Student: The target is a helix-turn-helix transcriptional regulator from Apilactobacillus: MTILKILFTLQAARINLGYTQKDVSRLLNVNVNTIVNWEKDSSNLTFKRIKQFSSIYHIPKDMIFFGNKNEFIRNYRKNENKLIKT

The starting binder is an antibody Fv: VH: QVQLQQSGPRLVRPSQTLSLTCAISGDSVSNGNNFWSWIRQSPSRGLEWLGRTQINDYVYNDYAVSVKSRITVNPDTSRNQFTLQLNSVTPEDTALYYCARTRQDYDDDTGIYFDYWGQGTLVTVSS VL: QSALTQPASVSGSPGQSITISCTGTSSALSIYDYVNWYQQHPDKAPKVLLYEVNKPASGVSSRFSGSKSGNTASLTISGLQAEDQADYHCSSVDPFEGDVFGGGTKLTVL

Co-folded model of the target and the binder:
């Protein structure tokens, strides 16, 4: 039996904690535009950044989607991302 | 070697604007790798971060909630400096004011801390 | 802001070790990965000793070490020397307040 695993985009994880992009820019010591751009496309984040986001959002890295947000949303609406095997 | 040299008046009357300048040598205020901050110190509140500025294609400013309505931090590329303006001061704004630098976190093993500080300017707010 | 609590003072004799604590007042534990320690001598600006809990800044003696357990970060100074007499400040980052500092600890070397 395949267990469905829902992934959070970086934006969804942030909003769930009530953080603004400026709040996150403080936690990661980058300017706010960097957070804006990473939320649009996180496919090139380093392992350090992945760990940092997992830490500040309190979400295991395997439950966070890292990639192009618009592609994720498009595929999610078609239910393709709901079929993630653990 | 990076040096931060502060200047500005040491006595300010209540309701006036406190203005300080931090001149930078050995680095550029427009260096997008760095944030430029103002921090103050008083016996009652200890060290208190007030705000920062960064130039990275655009000017990005971030201010502490406690002073957000009264503070402006402006970089000046032509003079290689940045300024603090704190409006409507009261005696509770009496403090030793520092400027300081932080490197932006760039995914190397670079520390994130205030690595260079100005010499400090004691500003007294009184009648 | 009192997000970080430090003892007001500590003392020790030359050659001994002392520890200064820095405790977060919130259960949001993410701020503890960004704890920095600053030393401040009288009439001088603060100088960074440790960053990211336990990493030494350039040129900082190995006598200064850091650790974290739960909500509490600790600065340990071994082999105390007279010149270690100073104020010590911890700092971290709060998403809502920005950079925050502990109240500071005055170390006296007896």
């Amino acid at each position: 039996m395949t267990i469905l695993k829902i992934l959070f985009t970086l934006q969804a994880a942030r909003i769930n904690l009530g953080y603004t992009q400026k709040d996150v820019s403080r936690l990661l010591n980058v300017n706010v535009n960097t957070i804006v751009n990473w939320e649009k496309d996180s496919s090139n984040l380093t392992f350090k950044r992945i760990k940092q986001f997992s830490s500040i959002y309190h979400i295991p890295k395997d439950m966070i989607f890292f990639g192009n947000k618009n592609e994720f949303i498009r595929n999610y609406r078609k239910n393709e991302n709901k079929l993630i095997k653990t | 070697q990076v040096q931060l040299q502060q200047s500005g008046p040491r006595l300010v009357r209540p309701s006036q604007t406190l203005s300080l300048t931090c001149a930078i040598s050995g680095d550029s205020v427009s260096n997008g790798n760095n944030f430029w901050s103002w921090i103050r110190q008083s016996p009652s509140r200890g060290l208190e971060w007030l705000g920062r500025t960064q130039i990275n294609d655009y000017v990005y400013n971030d201010y502490a909630v406690s002073v957000k309505s009264r503070i402006t931090v402006n970089p000046d590329t032509s003079r290689n400096q940045f300024t603090l303006q704190l409006n409507s001061v009261t005696p509770e704004d009496t403090a030793l004011y520092y400027c300081a630098r932080t490197r932006q976190d760039y995914d190397d093993d670079t520390g994130i801390y205030f690595d260079y500080w100005g010499q400090g300017t004691l500003v007294t707010v009184s009648s | 802001q009192s997000a970080l609590t430090q003892p007001a003072s500590v003392s020790g004799s030359p050659g001994q070790s002392i520890t200064i604590s820095c405790t977060g007042t919130s259960s949001a534990l993410s701020i503890y990965d960004y704890v920095n320690w600053y030393q401040q001598h009288p009439d001088k600006a603060p100088k960074v000793l440790l960053y990211e809990v336990n990493k030494p800044a350039s040129g900082v003696s190995s006598r200064f070490s850091g650790s974290k357990s739960g909500n509490t970060a600790s600065l340990t100074i071994s082999g105390l020397q007279a010149e270690d007499q100073a104020d010590y400040h911890c700092s971290s980052v709060d998403p809502f307040e920005g950079d925050v500092f502990g109240g500071g600890t005055k170390l006296t070397v007896l």

Where does it sit on the target?

Tutor: Every structure and binding outcome here is a computational prediction, not a measurement. Numbering runs sequentially along each chain, and binder residues are always marked heavy or light.

Heavy Phe35, heavy Arg52 and heavy Ile112 surround Asn29 in a target loop, while heavy CDR2 meets target Asn31. On one side, light CDR3 covers target Tyr19, Asp23, Arg26 and Leu27. On the other, heavy CDR3 reaches the positive charges of target Lys48 and Arg49. Each round edits the best design so far, called the parent.

Student: Is binding lower or higher after heavy Tyr58 to Asp with heavy Gln104 to Asp?

Tutor: Higher, by prediction, so this becomes the parent. Heavy Asp104, in CDR3, still rests against target Val30 and adds a hydrogen bond to the Asn31 backbone, for which a carboxylate is a good acceptor. Heavy position 58, in CDR2, has no lasting contact either way. Elsewhere, light Ile31 gains target His58, while heavy Asp105 loses its salt bridge to Lys48. The new bond may help, but neither edit is tested alone.

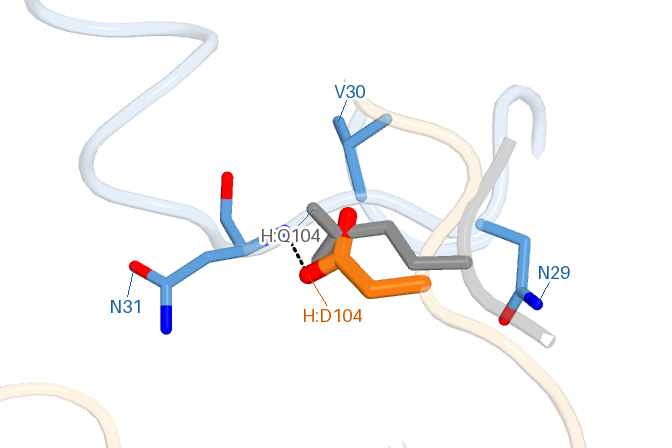
Heavy Gln104 to Asp beside target Asn29, Val30 and Asn31, with the old side chain gray, the new one orange and the target blue. These views use one predicted model apiece and draw its polar contacts as dashes; a bond that most other predictions lack is treated as absent in the text.

Student: Does heavy Arg52 to Tyr give better affinity than the parent has?

Tutor: No, far poorer predicted affinity, and the parent stays. The CDR2 arginine hydrogen bonds to target Asn29, whereas the tyrosine variant cannot be placed reliably. A rigid ring probably cannot reproduce the reach of that flexible donor.

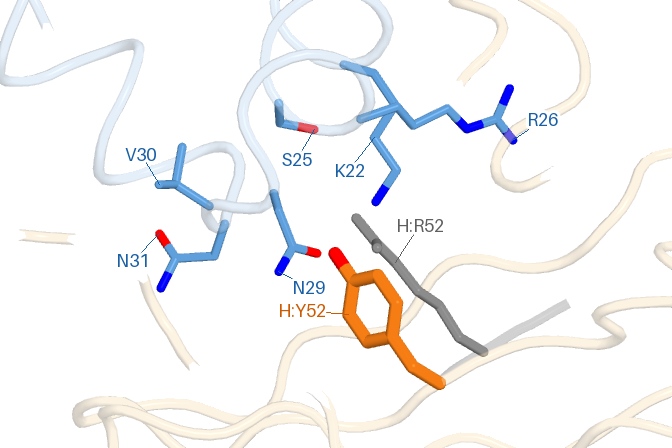
Heavy Arg52 to Tyr near target Ser25, Arg26 and Asn29.

Student: How does heavy Ile112 to His rate for binding?

Tutor: Very harmful, the predictions suggest, so it is dropped. This CDR3 isoleucine lies against target Asn29. Histidine keeps that contact and adds a hydrogen bond, but the binder shifts, losing some packing on target Arg26 and Leu27. Making room for the ring may cost more than the bond returns.

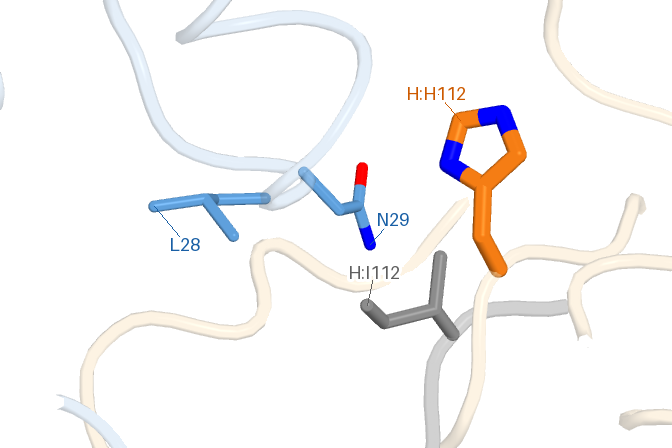
Heavy Ile112 to His beside target Leu28 and Asn29.

Student: Is heavy Arg52 to His bad news for binding?

Tutor: Yes, predicted binding is far worse, and the parent stands. The hydrogen bond to target Asn29 disappears, and histidine finds no consistent partner, presumably being too short. A new salt bridge from heavy Asp62 to target Lys22 does not compensate.

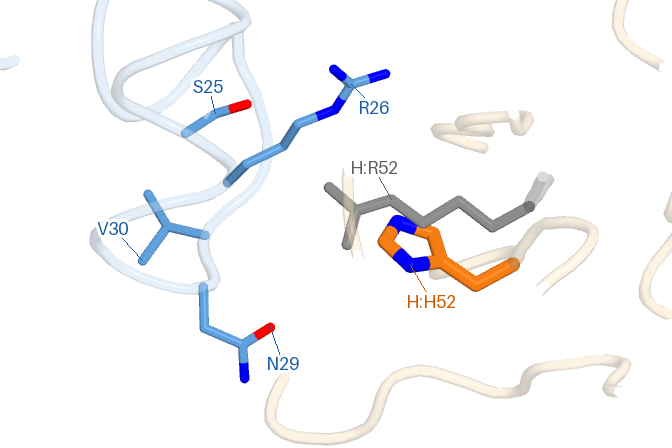
Heavy Arg52 to His near target Ser25, Arg26 and Asn29.

Student: Does heavy Phe35 to Thr with heavy Asn61 to Trp compromise recognition of the target?

Tutor: Yes, modelled recognition is badly compromised, and neither is kept. In the parent, heavy Phe35 in CDR1 covers target Asn29 and Val30, while heavy Asn61 only grazes Lys22. The variant has no dependable binding arrangement. Removing the broad ring or adding a bulky tryptophan could each be responsible.

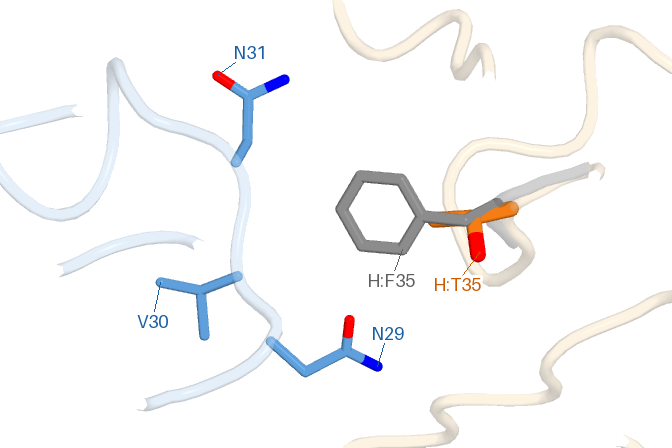
Heavy Phe35 to Thr, overlaid on the parent's pose, near target Asn29, Val30 and Asn31.

Student: Does binding fall or rise after light Ile31 to Thr with light Pro95 to Phe?

Tutor: It is predicted to fall steeply, so the parent remains. Light Ile31 contacts target Ser55 and His58. Light Pro95 nestles against Tyr19, Asp23 and Leu27, its backbone bonded to Arg26. Phenylalanine may fit poorly where the compact proline sits, but the variant's placement is uncertain and the edits cannot be separated.

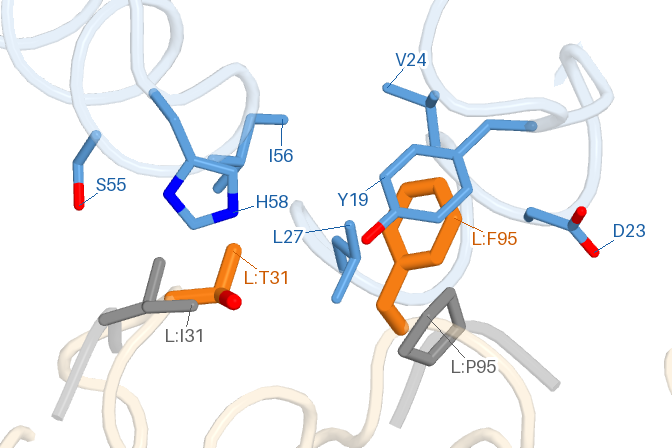
Light Pro95 to Phe and light Ile31 to Thr, overlaid on the parent's pose, near target Tyr19, Leu27 and His58.

Student: Does heavy Ile112 to Thr improve on the parent's affinity?

Tutor: No, expected affinity is about equal, and isoleucine stays. Threonine lies against target Asn29 just as isoleucine does. Both branch close to the backbone, so compact shape seems to matter more here than hydrophobicity.

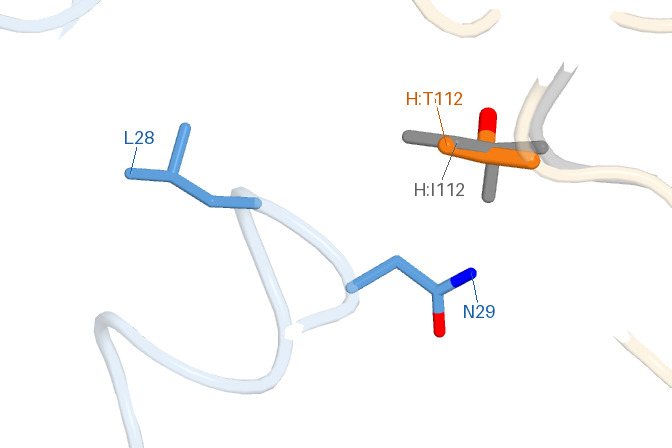
Heavy Ile112 to Thr beside target Leu28 and Asn29.

Student: Rate heavy Tyr60 to Thr as an edit for binding.

Tutor: Harmful, by prediction, and it is set aside. The CDR2 tyrosine spans target Asn31 and Val32. Threonine hydrogen bonds to Asn31 but gives up that packing, which suggests the ring's surface is worth more than a small polar contact.

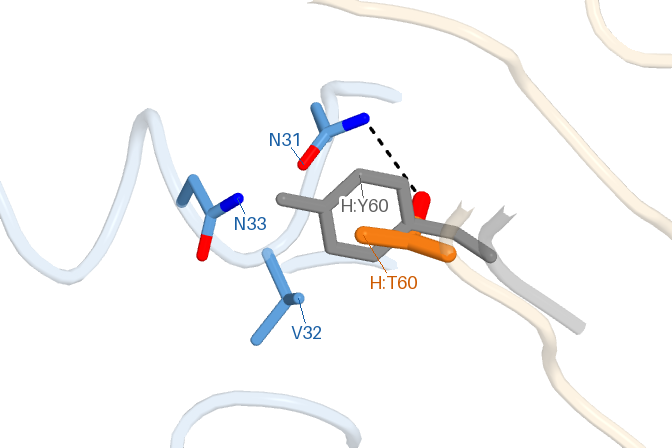
Heavy Tyr60 to Thr beside target Asn31, Val32 and Asn33.

Student: Is heavy Thr102 to Asn with heavy Asp108 to Trp bad news?

Tutor: Yes, computed binding is much poorer, and both CDR3 edits are dropped. In the parent, heavy Asp108 forms salt bridges with target Lys48 and Arg49, while heavy Thr102 merely brushes Asn29. Tryptophan removes a complementary charge, a plausible cause, though with paired edits and no reliable placement the blame stays open.

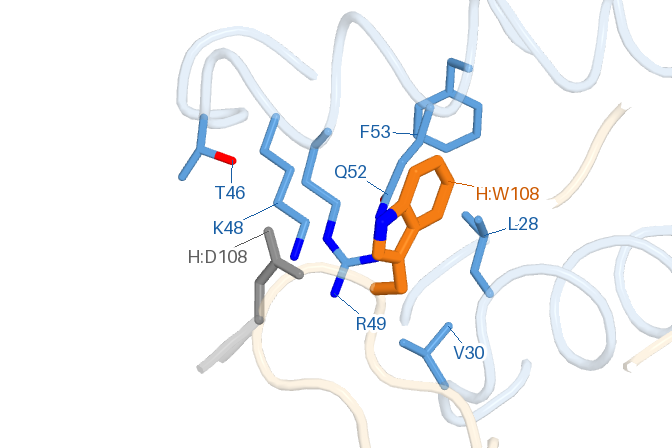
Heavy Asp108 to Trp, overlaid on the parent's pose, near target Lys48 and Arg49.

Student: Does heavy Thr110 to Pro compromise recognition?

Tutor: No, predicted recognition improves, making this the parent. Neither residue keeps contact with the target. Elsewhere, light Tyr32 and light Tyr34 gain hydrogen bonds to the backbones of target Ile56 and Leu27 respectively, while heavy Asp105 loses backbone bonds to Asn29 and Arg49. Proline restricts the backbone, so it may act indirectly by shaping heavy CDR3.

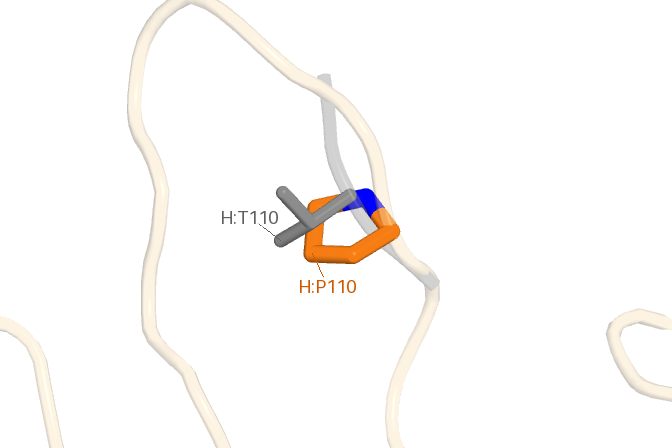
Heavy Thr110 to Pro, with the old binder overlaid on the new pose and no target residue close enough to draw.

Student: Is binding lower or higher after heavy Ile112 to Tyr with light Asp94 to Gln?

Tutor: Far lower in the predictions, so neither carries forward. Heavy Ile112 sits against target Asn29, and light Asp94 hardly reaches Arg26. The variant settles into no trustworthy position. A ring crowding heavy position 112 would agree with the histidine result, but the light edit may contribute.

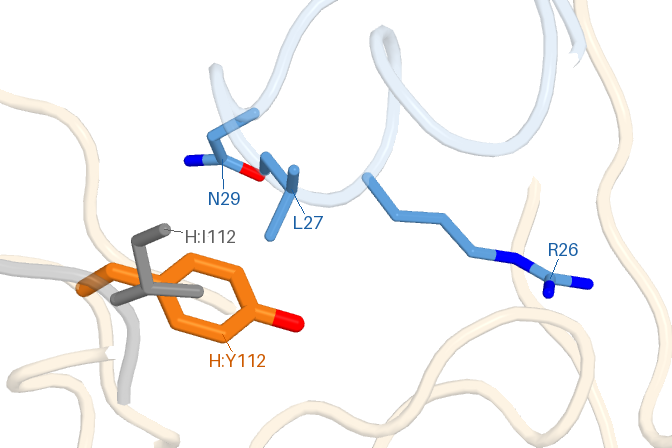
Heavy Ile112 to Tyr, overlaid on the parent's pose, near target Arg26, Leu27 and Asn29.

Student: Does heavy Asp108 to Ser with light Phe96 to Val give better affinity?

Tutor: No, much poorer modelled affinity, and the parent holds. Heavy Asp108 now only skims target Lys48, whereas light Phe96 lies across Tyr19 and Asp23. Valine may be too small to cover that patch, though the edit is not isolated and the variant's contacts are too uncertain to read.

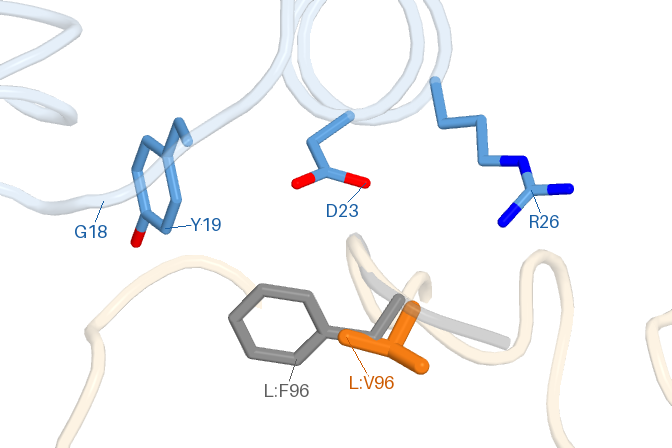
Light Phe96 to Val near target Tyr19, Asp23 and Arg26.

Student: How does heavy Gln54 to Asn with heavy Arg103 to Asn rate?

Tutor: Beneficial for predicted binding, and both enter the parent. Heavy Asn54 keeps the hydrogen bond to target Asn31 and now also packs against it. Heavy position 103 loses its backbone bond to Asn29. Heavy Arg52 gains Ser25 and Arg26, while heavy Tyr60 releases Asn33. The shorter amide may let CDR2 settle more snugly, but the credit belongs to the pair.

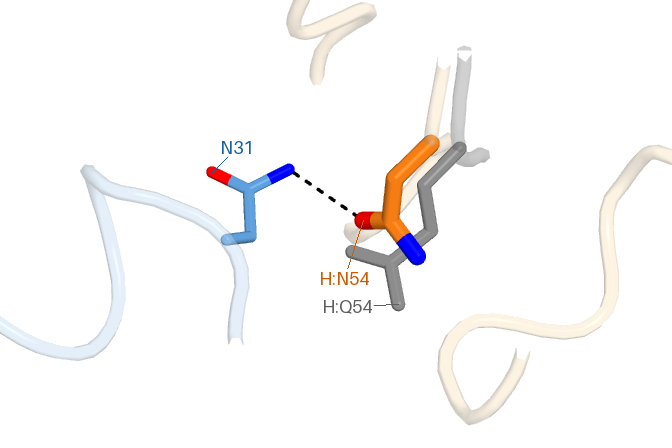
Heavy Gln54 to Asn beside target Asn31.

Student: Is heavy Ile112 to Leu with light Phe96 to Arg bad news for binding?

Tutor: Yes, binding is expected to weaken, so both are discarded. Leucine still meets target Asn29. Arginine trades the ring's packing on Tyr19 and Asp23 for a salt bridge to Asp23 and a hydrogen bond to the Gly18 backbone. Those polar gains may not repay the lost packing, or leucine's different branching may hurt.

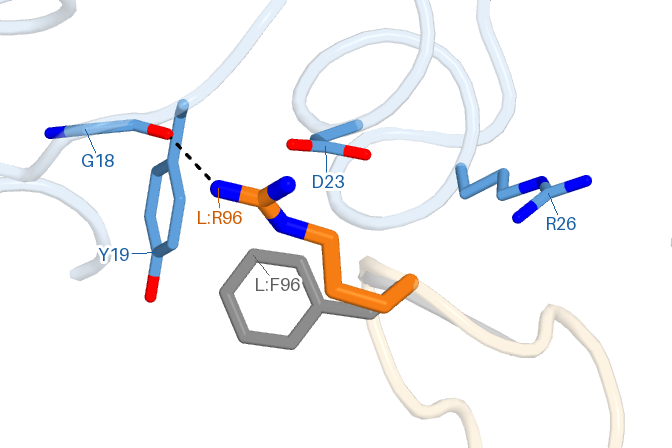
Light Phe96 to Arg near target Gly18, Tyr19 and Asp23.

Student: Does heavy Asn56 to Gly with heavy Asp58 to Tyr compromise recognition?

Tutor: No, computed recognition is essentially unaffected, and the parent is retained. Glycine gives up the asparagine's packing on target Asn31 and its hydrogen bond to Thr34. The restored tyrosine, replacing a barely engaged aspartate, leans on Asn33 and bonds to Asn31 through its backbone. These CDR2 gains and losses may cancel.

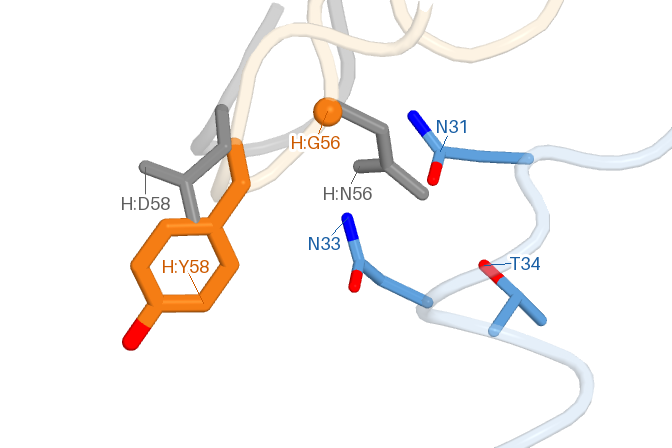
Heavy Asp58 to Tyr and heavy Asn56 to Gly near target Asn31, Asn33 and Thr34.

Student: Is binding lower or higher after light Tyr34 to Phe?

Tutor: Much lower, by prediction, so tyrosine stays. Either ring in light CDR1 rests on target Leu27, but only tyrosine hydrogen bonds to its backbone. Since the edit removes just the hydroxyl, that bond appears important.

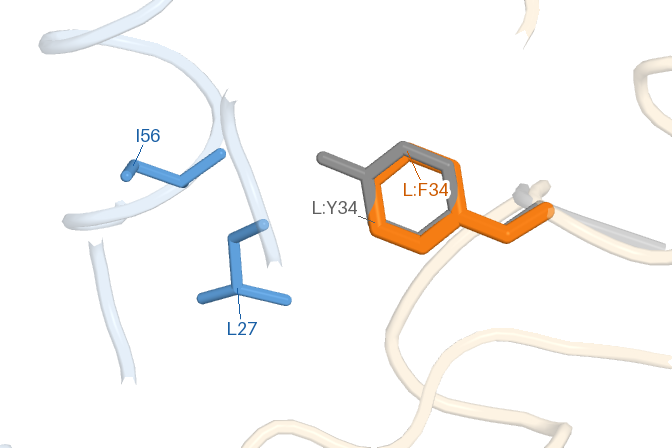
Light Tyr34 to Phe near target Leu27 and Ile56.

Student: Does heavy Arg52 to Tyr with heavy Asp107 to Gly beat the parent's affinity?

Tutor: No, predicted affinity is far poorer, and neither is adopted. Tyrosine loses the arginine's hydrogen bonds to target Ser25 and Asn29 and its packing on Arg26. Heavy position 107 stays at the fringe of Lys48. The tyrosine edit is damaging alone in an earlier round, making it the likelier cause.

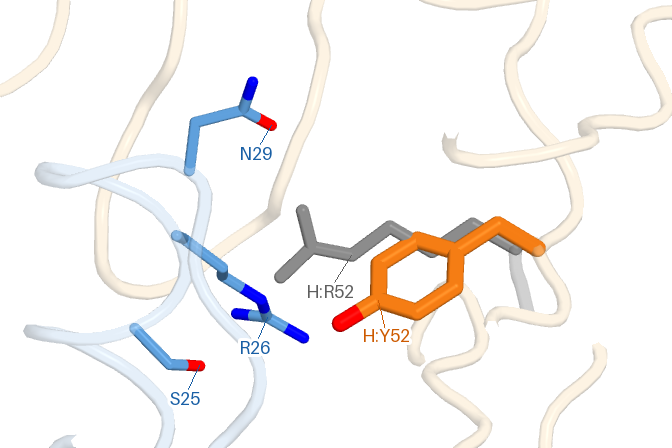
Heavy Arg52 to Tyr near target Ser25, Arg26 and Asn29.

Student: Rate heavy Tyr106 to Asp with light Phe96 to Arg.

Tutor: Very harmful to modelled binding, leaving the parent unchanged. Heavy position 106 scarcely meets target Lys48 either way. Light Arg96 keeps the backbone bond to Arg26 but loses the packing on Tyr19 and Asp23, this time without a salt bridge. That again hints at a need for the ring, though the heavy edit may share the blame.

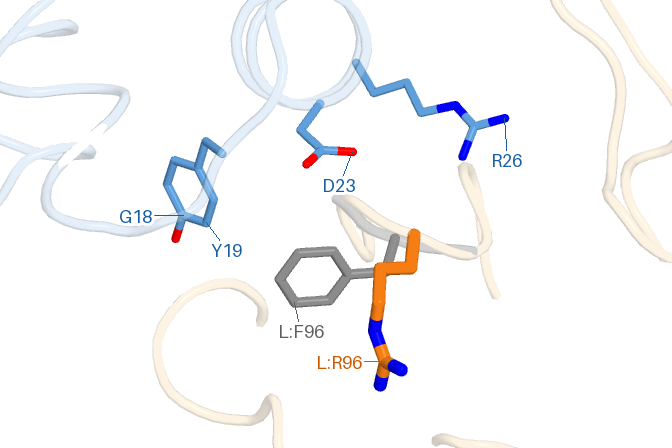
Light Phe96 to Arg near target Tyr19, Asp23 and Arg26.

Student: Which design is best overall?

Tutor: The one carrying Gln54 to Asn, Tyr58 to Asp, Arg103 to Asn, Gln104 to Asp and Thr110 to Pro, all in the heavy chain. Its predicted binding is far better than the starting design's, and its interface is modelled with confidence. Its sequence is: VH: QVQLQQSGPRLVRPSQTLSLTCAISGDSVSNGNNFWSWIRQSPSRGLEWLGRTNINDDVYNDYAVSVKSRITVNPDTSRNQFTLQLNSVTPEDTALYYCARTNDDYDDDPGIYFDYWGQGTLVTVSS VL: QSALTQPASVSGSPGQSITISCTGTSSALSIYDYVNWYQQHPDKAPKVLLYEVNKPASGVSSRFSGSKSGNTASLTISGLQAEDQADYHCSSVDPFEGDVFGGGTKLTVL

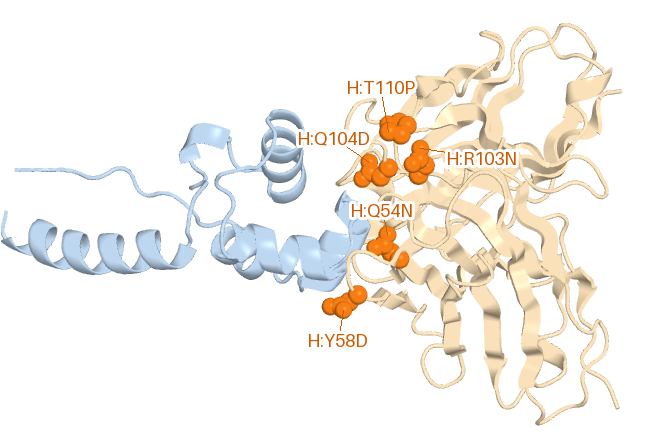
The final complex, with the target pale blue, the binder pale orange and side chains that differ from the start as orange spheres.

Student: What does this target want from a binder?

Tutor: The predictions favor a close fit around the target loop from Asn29 to Asn31. That means arginine's long donor at heavy 52, a compact branched residue at heavy 112, and aromatic cover at heavy 60 and probably heavy 35. Proline at heavy 110 seems to help indirectly. Heavy Asn54 suits target Asn31, and heavy Asp104 ends up salt-bridged to Arg49, though each arrives with another edit.

Around target Tyr19, Asp23 and Leu27, they favor light Tyr34 with its hydroxyl and, on the evidence of paired edits, light Pro95 and light Phe96.

They argue against rings at heavy 52 or 112, and against trading aromatic packing for polar contacts. An added hydrogen bond or salt bridge need not improve predicted binding when the surrounding fit suffers.